A serine near the end of a helix stands out in this site on a recombinase family protein from Eubacteriales: both chains of the starting antibody Fv form hydrogen bonds to it. Every structure and every change in binding described here is computed rather than measured.

Target: MEGQKREWIYCAIDAPEDSGNTLKDQRQQLMDYAEQMGFEIAGSASDTGRQPFWERSGFCEFIESAKNGRTDILLLASLHCIGHTAMQLAQFQAMAGSLGIEVYSPMTGAMQFCQ

Starting Fv: VH: EVQLVESGGGLVQPGGSLRLSCAASGFTFSDYYMHWVRQAPGKGLEWVGAINVDDGKTNYADSVKGRFTISADTSKNTAYLQMNSLRAEDTAVYYCARPKGRGIGKGFGYWGQGTLVTVSS VL: DIQMTQSPSSLSASVGDRVTITCRASQVIIFLLAWYQQKPGKAPKLLIYAADILESGVPSRFSGSGSGTDFTLTISSLQPEDFATYYCQQTLIFPLTFGQGTKVEIK

Folding the sequences together gives this model.
Amino acid sequence: MEGQKREWIYCAIDAPEDSGNTLKDQRQQLMDYAEQMGFEIAGSASDTGRQPFWERSGFCEFIESAKNGRTDILLLASLHCIGHTAMQLAQFQAMAGSLGIEVYSPMTGAMQFCQ
Amino acid sequence: EVQLVESGGGLVQPGGSLRLSCAASGFTFSDYYMHWVRQAPGKGLEWVGAINVDDGKTNYADSVKGRFTISADTSKNTAYLQMNSLRAEDTAVYYCARPKGRGIGKGFGYWGQGTLVTVSS
Amino acid sequence: DIQMTQSPSSLSASVGDRVTITCRASQVIIFLLAWYQQKPGKAPKLLIYAADILESGVPSRFSGSGSGTDFTLTISSLQPEDFATYYCQQTLIFPLTFGQGTKVEIK
């Protein structure tokens, strides 16, 4: 039997406030995708603002789940939720690879990081 | 029970070659990276390199690139460290190690006992 | 490559003391840092991974903290079996690198 995949839903926008309900829309899209894929939901969190991803309180909740072995998948709408620079994305890819965490979006499925 | 057992250490002349083995048991060998870490007498730990047993990709410390080759034989559950063009500074106890998880980020939860390589005229 | 620098290189302490060892990375490693204990003639033993997760079977007097580049291993009340050398290691990206070690000796 293939192991049950547990996923963490992560939503983020760069703006300090979510005046356009973008976080709500992201969360709904990701919940629908998780149901469609049969993922077990391990948790969810969201962030606003432009802090590096490792300093964001919502992202740190995911980190705690991943550290404790309770998360196999990070589900997000796009890599813009993580960052916009090549350096930030490389740091994120290194972290995900180091922890053995798969990264998915509804538009792409499992994300491939260039190397 | 996860077990890692190194073998193949010994005395070798500078410029010589030696192959170390790490026999693994108690887990699905192809699920994990296998690492080599060395420690010169009285010195600290130095990571040597690793192989992703699943796809055969390897990574090496700069100090050994071009001279050392890591390989794995899944039929024997064994990783190998082929050391060529040996130098005196390669003298060390060589450990094999396995991470706790399938990635590298959870540290080396399992270590062999080590095998001593002495490079001396 | 990411260089790991431990401080101090050695220290002397008495049983019951609180001991603190620091480790600094030359680049951001987020939280991907492990701590090891090594006694003479033995392989290293994993104590802590991901900066603050205690390995199974490790006494609760050991703890880790930090993120980014600055990390700390703390022994809240030193016991006789804790006299050893301690190493940090970044586990973010190849090549993996260790700190130079901190020897903890009995006073």
């Amino acid at each position: 039997m293939e192991g049950q995949k547990r996923e963490w839903i992560y939503c983020a926008i760069d703006a300090p406030e979510d005046s356009g309900n973008t976080l709500k829309d992201q969360r709904q899209q990701l919940m629908d995708y998780a149901e469609q894929m049969g993922f077990e939901i391990a948790g969810s969190a969201s962030d606003t603002g432009r802090q590096p991803f490792w300093e964001r309180s919502g992202f740190c909740e995911f980190i705690e789940s991943a550290k404790n072995g309770r998360t196999d998948i990070l589900l997000l709408a796009s890599l813009h939720c993580i960052g916009h620079t090549a350096m930030q994305l490389a740091q994120f890819q290194a972290m995900a690879g180091s922890l053995g965490i798969e990264v998915y979006s509804p538009m792409t499925g499992a994300m491939q990081f260039c190397q | 029970e996860v077990q890692l057992v190194e073998s193949g250490g010994g005395l070798v002349q500078p410029g010589g070659s030696l192959r170390l083995s790490c026999a693994a048991s108690g887990f699905t060998f192809s699920d994990y990276y296998m690492h080599w870490v060395r420690q010169a007498p009285g010195k600290g730990l130095e990571w040597v390199g690793a192989i992703n047993v699943d796809d055969g990709k390897t990574n090496y410390a700069d100090s050994v690139k071009g001279r050392f080759t890591i390989s794995a034989d899944t039929s024997k559950n064994t990783a190998y460290l082929q050391m060529n063009s040996l130098r005196a500074e390669d003298t060390a106890v060589y450990y094999c190690a396995r991470p706790k998880g399938r990635g590298i980020g959870k540290g080396f939860g399992y270590w062999g006992q080590g095998t001593l390589v002495t490079v001396s005229s | 490559d990411i260089q790991m620098t431990q401080s101090p290189s050695s220290l002397s302490a008495s049983v019951g003391d609180r001991v603190t060892i620091t480790c600094r990375a030359s680049q951001v490693i987020i939280f991907l840092l492990a701590w090891y204990q090594q006694k003479p003639g033995k392989a290293p033993k994993l104590l802590i991974y991901a900066a603050d997760i205690l390995e199974s079977g490790v006494p609760s007097r050991f703890s880790g903290s930090g993120s980014g580049t600055d990390f700390t291993l703390t022994i809240s009340s030193l016991q006789p079996e804790d006299f050893a050398t301690y190493y940090c290691q970044q586990t973010l990206i190849f090549p993996l690198t260790f700190g130079q070690g901190t020897k903890v000796e009995i006073k």

HC and LC mark the binder's heavy and light chains, each numbered sequentially. The serine, target Ser98, meets the backbones of HC Ile104, HC Gly105 and LC Thr91. Nearby, light-chain loops cover a hydrophobic patch that includes target Phe53, Trp54, Met95 and Leu99, while LC Asp52 forms a salt bridge with target Lys67.

## Design 1

If the binder carries LC Phe31→Gly, does it bind more strongly? No, predicted binding stays about the same. The CDR-L1 ring rests against target Ile63, Lys67, Met95 and Leu99, whereas glycine makes no lasting contact. The contacts do not explain why this loss costs so little. The starting design remains the incumbent.

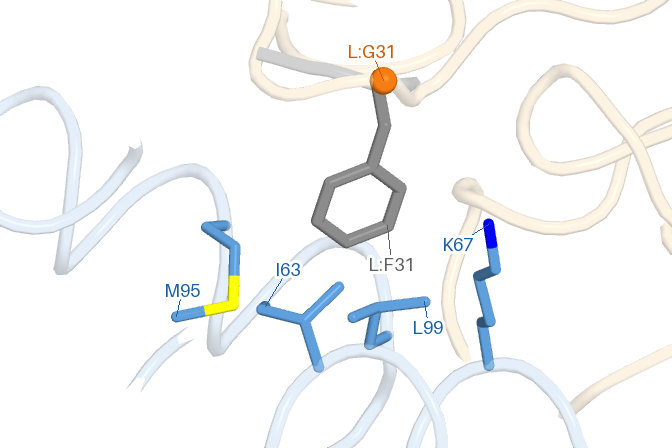
LC Phe31→Gly, with the old residue gray, the new one orange, and target Ile63, Lys67, Met95 and Leu99 blue. Each close-up shows one of several predicted models, with close polar atoms joined by dashes; a bond that most other predictions lack is treated as absent in the text.

## Design 2

Is HC Gly105→Phe/LC Leu92→Ser a stronger binder than the incumbent? No, it is predicted to be far weaker. In the incumbent, the CDR-H3 glycine hydrogen-bonds to target Ser98, and the CDR-L3 leucine lies against target Ala94 and Met95. The variant cannot be placed reliably, and added bulk, lost hydrophobic contact or both could be responsible.

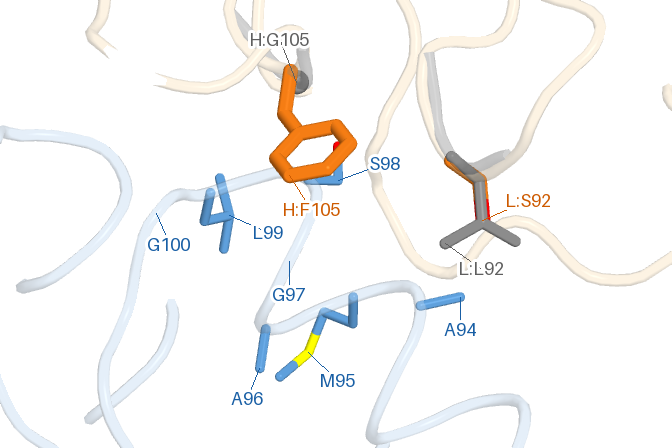
HC Gly105→Phe/LC Leu92→Ser, laid onto the incumbent's pose beside target Ala94 through Gly100.

## Design 3

What does HC Gly105→Leu do to affinity? It sharply lowers the computed affinity, and the binding arrangement becomes uncertain. Glycine brings its backbone right up to target Ser98, so there may be no room for a leucine side chain.

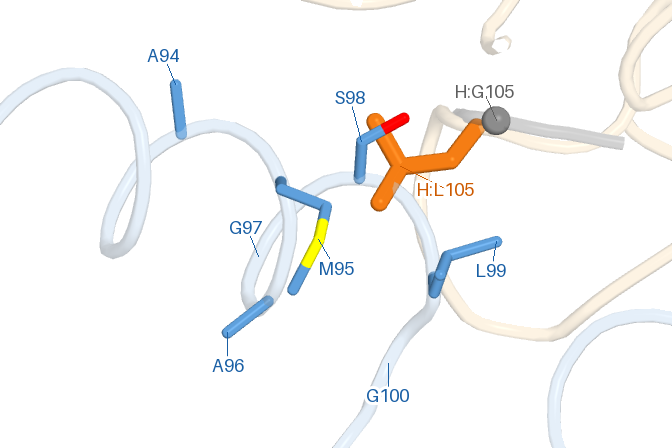
HC Gly105→Leu, overlaid on the incumbent's pose near target Gly97, Ser98 and Leu99.

## Design 4

Will LC Leu92→Met let the binder engage the target more strongly? No, weaker engagement is predicted, with no dependable bound structure. Methionine is still hydrophobic, but it is unbranched and more flexible, and may fit target Ala94 and Met95 less snugly than leucine.

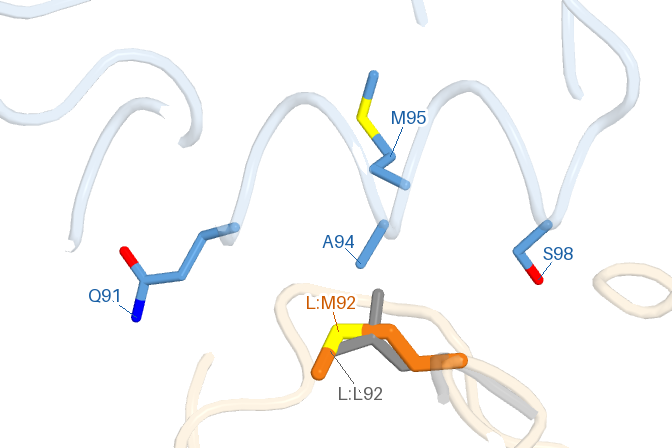
LC Leu92→Met with target Gln91, Ala94, Met95 and Ser98.

## Design 5

If the binder carries LC Leu92→Phe, does binding strengthen? No, it is expected to weaken greatly. Where the ring would sit is unclear, but the surface at target Ala94 and Met95 seems to select for shape as well as hydrophobicity.

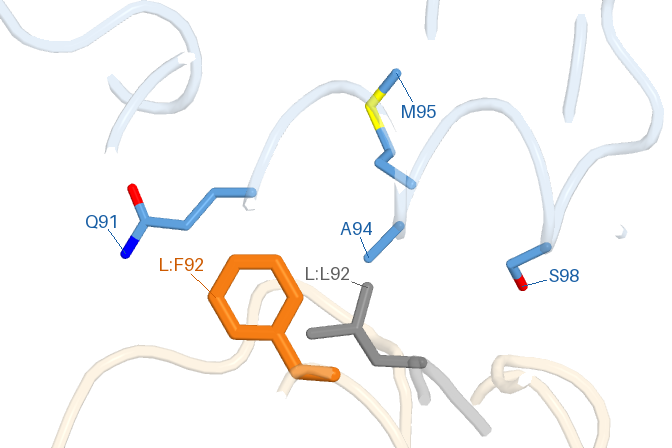
LC Leu92→Phe beside target Gln91, Ala94, Met95 and Ser98.

## Design 6

Is LC Ile53→Arg/LC Leu92→Ala stronger than the incumbent? No, it is modelled as much weaker, and its placement is unresolved. Arginine puts a positive charge where the CDR-L2 isoleucine touches target Lys67, while alanine shortens the side chain that reaches target Ala94 and Met95. Repulsion and lost packing are both plausible.

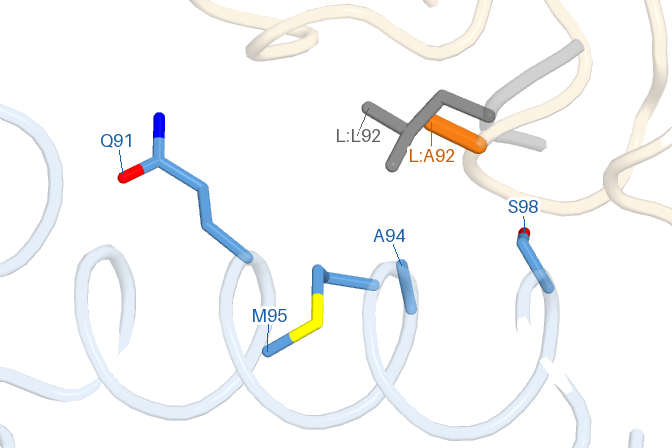
LC Leu92→Ala with target Gln91, Ala94, Met95 and Ser98.

## Design 7

What does HC Gly103→Arg/LC Val28→Tyr do to affinity? Predicted affinity falls steeply. The CDR-H3 glycine only grazes target Gly97, Ser98 and Gly100, and the CDR-L1 valine leans on target Trp54. Both replacements are larger, but with no trustworthy pose, this pair cannot tell us which is at fault.

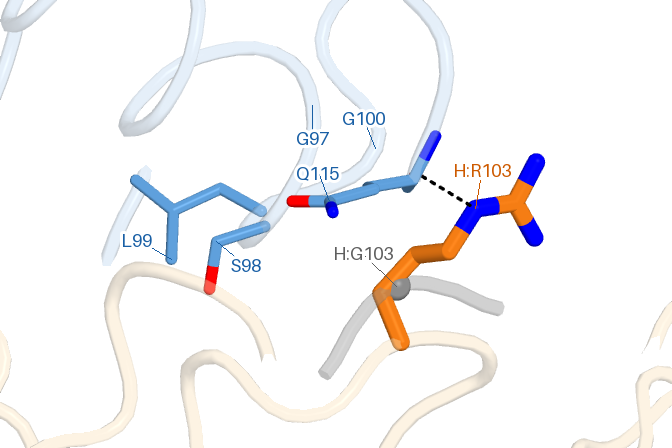
HC Gly103→Arg near target Gly97, Ser98, Leu99, Gly100 and Gln115.

## Design 8

Will LC Ile30→Tyr/LC Tyr49→Gln give a firmer hold on the target? No, the computed hold is weaker. The CDR-L1 isoleucine nestles against target Phe53, Trp54 and Met95, while the framework tyrosine just brushes target Lys67. A larger, more polar residue might disturb that hydrophobic patch, though the new geometry is uncertain and either mutation could contribute.

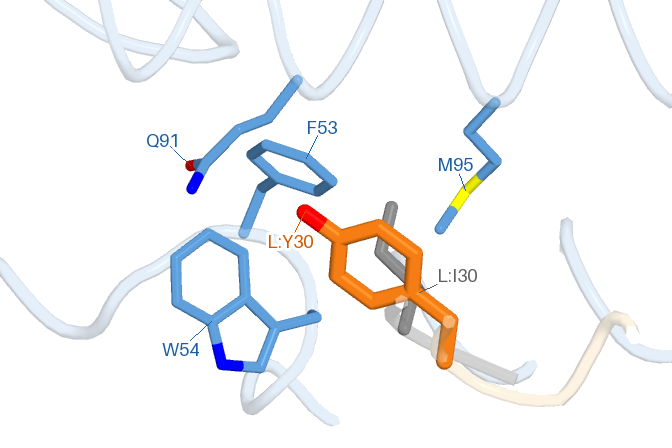
LC Ile30→Tyr with target Phe53, Trp54, Gln91 and Met95.

## Design 9

If the binder carries HC Gly105→Lys, does it bind more tightly? No, predicted binding is far weaker, and no convincing pose emerges. A flexible, charged side chain fares as poorly as leucine, suggesting that the approach to target Ser98 depends on glycine's small size or backbone freedom.

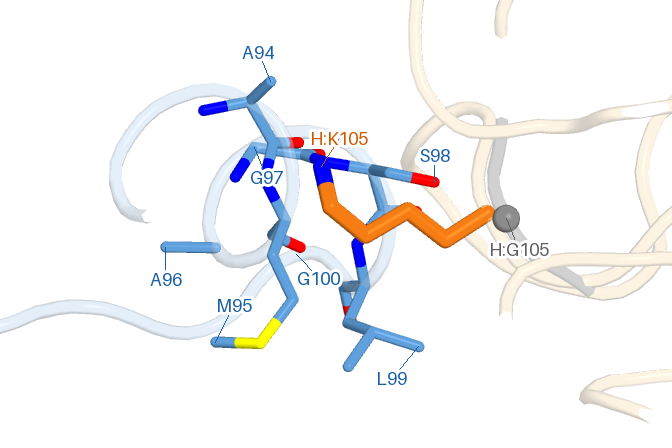
HC Gly105→Lys, superimposed on the incumbent's pose beside target Ala94 through Gly100.

## Design 10

Is HC Ile104→Leu a stronger binder than the incumbent? No, it is expected to be far weaker. This CDR-H3 isoleucine presses against target Ser98 and shares a backbone hydrogen bond with it. Leucine's contacts cannot be established, but moving the branch point away from the backbone may unsettle the loop.

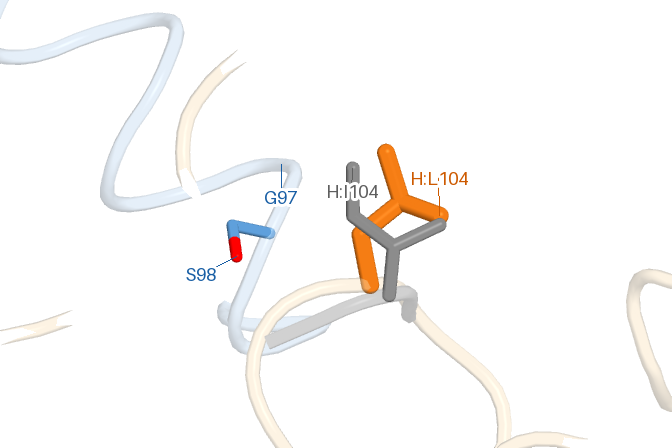
HC Ile104→Leu, laid onto the incumbent's pose next to target Gly97 and Ser98.

## Design 11

What does HC Lys106→Trp/LC Ile53→Met do to affinity? It raises predicted affinity, and this design becomes the incumbent. The CDR-H3 lysine hardly reaches target Ala66, Lys67 and Gly69, whereas tryptophan settles against target Lys67 and Leu99. Methionine keeps isoleucine's contact with target Lys67.

A broad ring suits the hydrocarbon parts of lysine and leucine, and removing a positive charge near target Lys67 may also help. Since the mutations arrive together, the gain belongs to the pair.

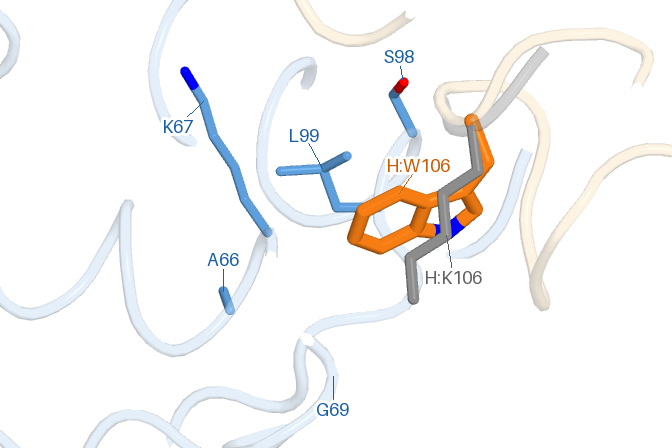
HC Lys106→Trp with target Ala66, Lys67, Gly69, Ser98 and Leu99.

## Design 12

Will HC Gly103→Arg let the new incumbent engage more strongly? Yes, modelled binding is stronger, and the mutation is kept. Where glycine skims target Ser98, arginine lies against target Ser98, Leu99 and Gly100, probably helping by covering the helix end.

This casts suspicion on LC Val28→Tyr in design 7, although the incumbent has also changed since then.

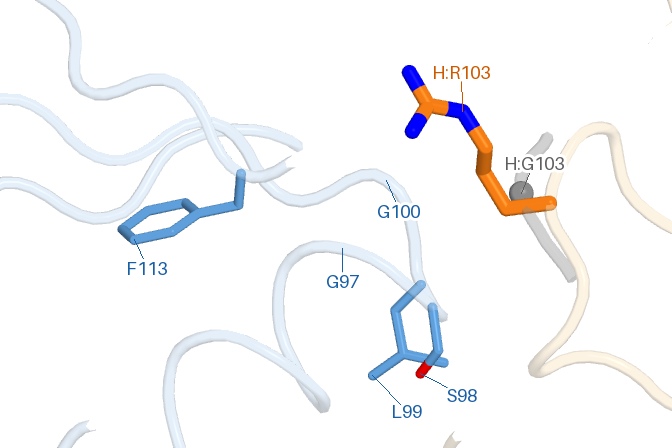
HC Gly103→Arg beside target Gly97, Ser98, Leu99, Gly100 and Phe113.

## Design 13

If the binder also carries HC Pro99→Ser, does binding strengthen? Yes, it is predicted to strengthen, and serine joins the incumbent. Neither residue holds a steady contact with the target, and LC Val28 loses one with target Gln91, so contacts do not account for the gain. Releasing proline's backbone constraint may let CDR-H3 settle more favorably.

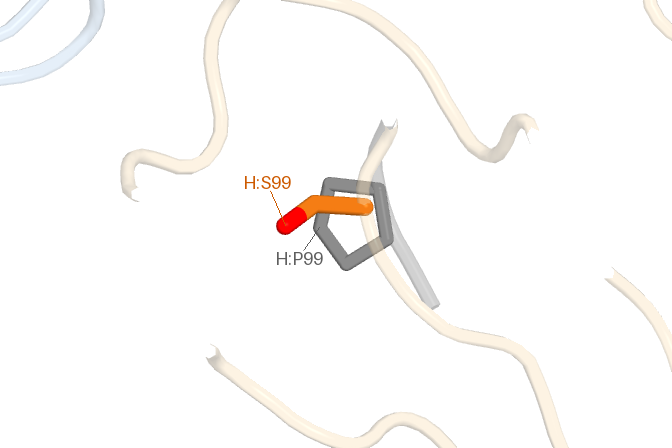
HC Pro99→Ser, with no target residue close enough to draw.

## Design 14

Is LC Tyr49→Phe stronger than the incumbent? No, the two are computed to be about equivalent, so tyrosine stays. Either ring makes only glancing contact with target Lys67, suggesting that the hydroxyl contributes little. LC Val28 regains its contact with target Gln91 without evident benefit.

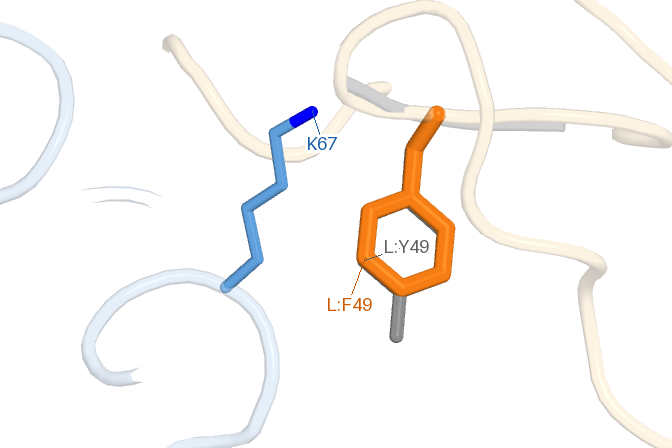
LC Tyr49→Phe next to target Lys67.

## Design 15

What does LC Phe31→Asp/LC Leu92→Phe do to affinity? It greatly lowers predicted affinity, and the incumbent stands. Aspartate trades packing against target Ile63, Lys67, Met95 and Leu99 for a salt bridge to that lysine. LC Phe92 keeps leucine's contacts with target Ala94 and Met95, reaches target Gln91, and adds backbone hydrogen bonds to target Ser98 and Gln115.

Elsewhere, HC Ile104 loses its backbone hydrogen bond with target Ser98, and LC Ile30 loses contact with target Gln91. These losses, or a charge beside a hydrophobic surface, may outweigh the additions. LC Leu92→Phe is also suspect, since it fares badly alone in design 5.

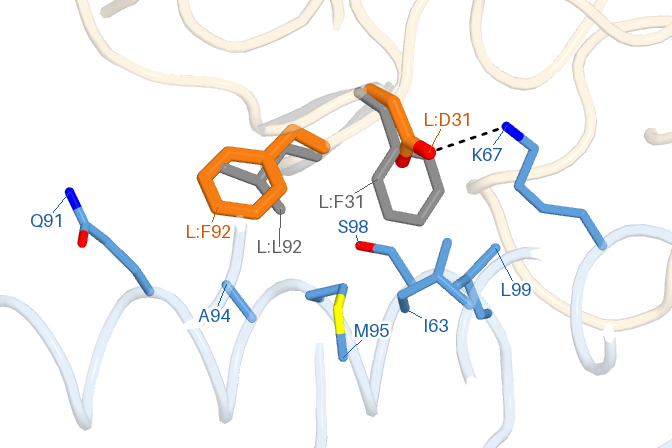
LC Phe31→Asp/LC Leu92→Phe with target Ile63, Lys67, Gln91, Ala94, Met95, Ser98 and Leu99.

## The overall best

Design 13 is predicted to bind far more strongly than the start. It carries HC Pro99→Ser/HC Gly103→Arg/HC Lys106→Trp/LC Ile53→Met.

Final Fv: VH: EVQLVESGGGLVQPGGSLRLSCAASGFTFSDYYMHWVRQAPGKGLEWVGAINVDDGKTNYADSVKGRFTISADTSKNTAYLQMNSLRAEDTAVYYCARSKGRRIGWGFGYWGQGTLVTVSS VL: DIQMTQSPSSLSASVGDRVTITCRASQVIIFLLAWYQQKPGKAPKLLIYAADMLESGVPSRFSGSGSGTDFTLTISSLQPEDFATYYCQQTLIFPLTFGQGTKVEIK

In its confidently modelled interface, HC Arg103, HC Trp106 and HC Tyr33 hydrogen-bond to the backbones of target Gly97, Leu99 and Gln115, respectively.

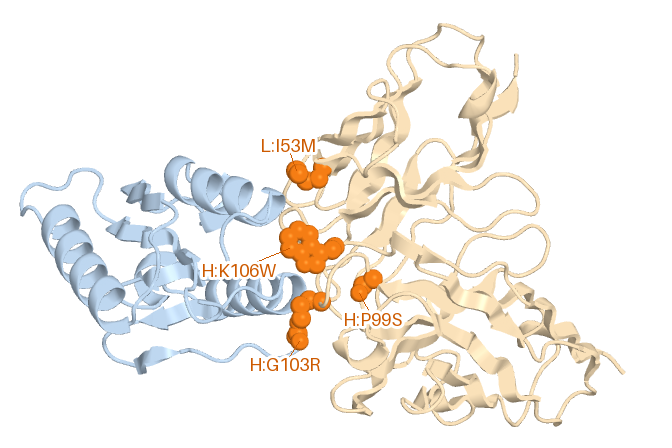
The final complex, with the target pale blue, the binder pale orange and the mutated side chains as orange spheres.

## What this target wants

The predictions favor a CDR-H3 that meets target Ser98 backbone to backbone, using β-branched HC Ile104 and tiny HC Gly105. Larger residues suit the flanks: HC Arg103 over the helix end, and HC Trp106 against target Lys67 and Leu99, the latter tested only alongside LC Met53. Away from the contact surface, HC Ser99 is preferred to proline.

On the light chain, the favored design keeps branched hydrophobic residues: LC Leu92 against target Ala94 and Met95 and, on less direct evidence, LC Val28 and LC Ile30 against target Trp54. The LC Asp52 salt bridge persists but is untested, while the LC Phe31 ring and LC Tyr49 hydroxyl appear dispensable.

The predictions argue against adding bulk at HC Gly105 and against assuming that another hydrophobic residue can replace HC Ile104 or LC Leu92. They also suggest caution with any new contact that comes at the expense of the backbone pairing with target Ser98.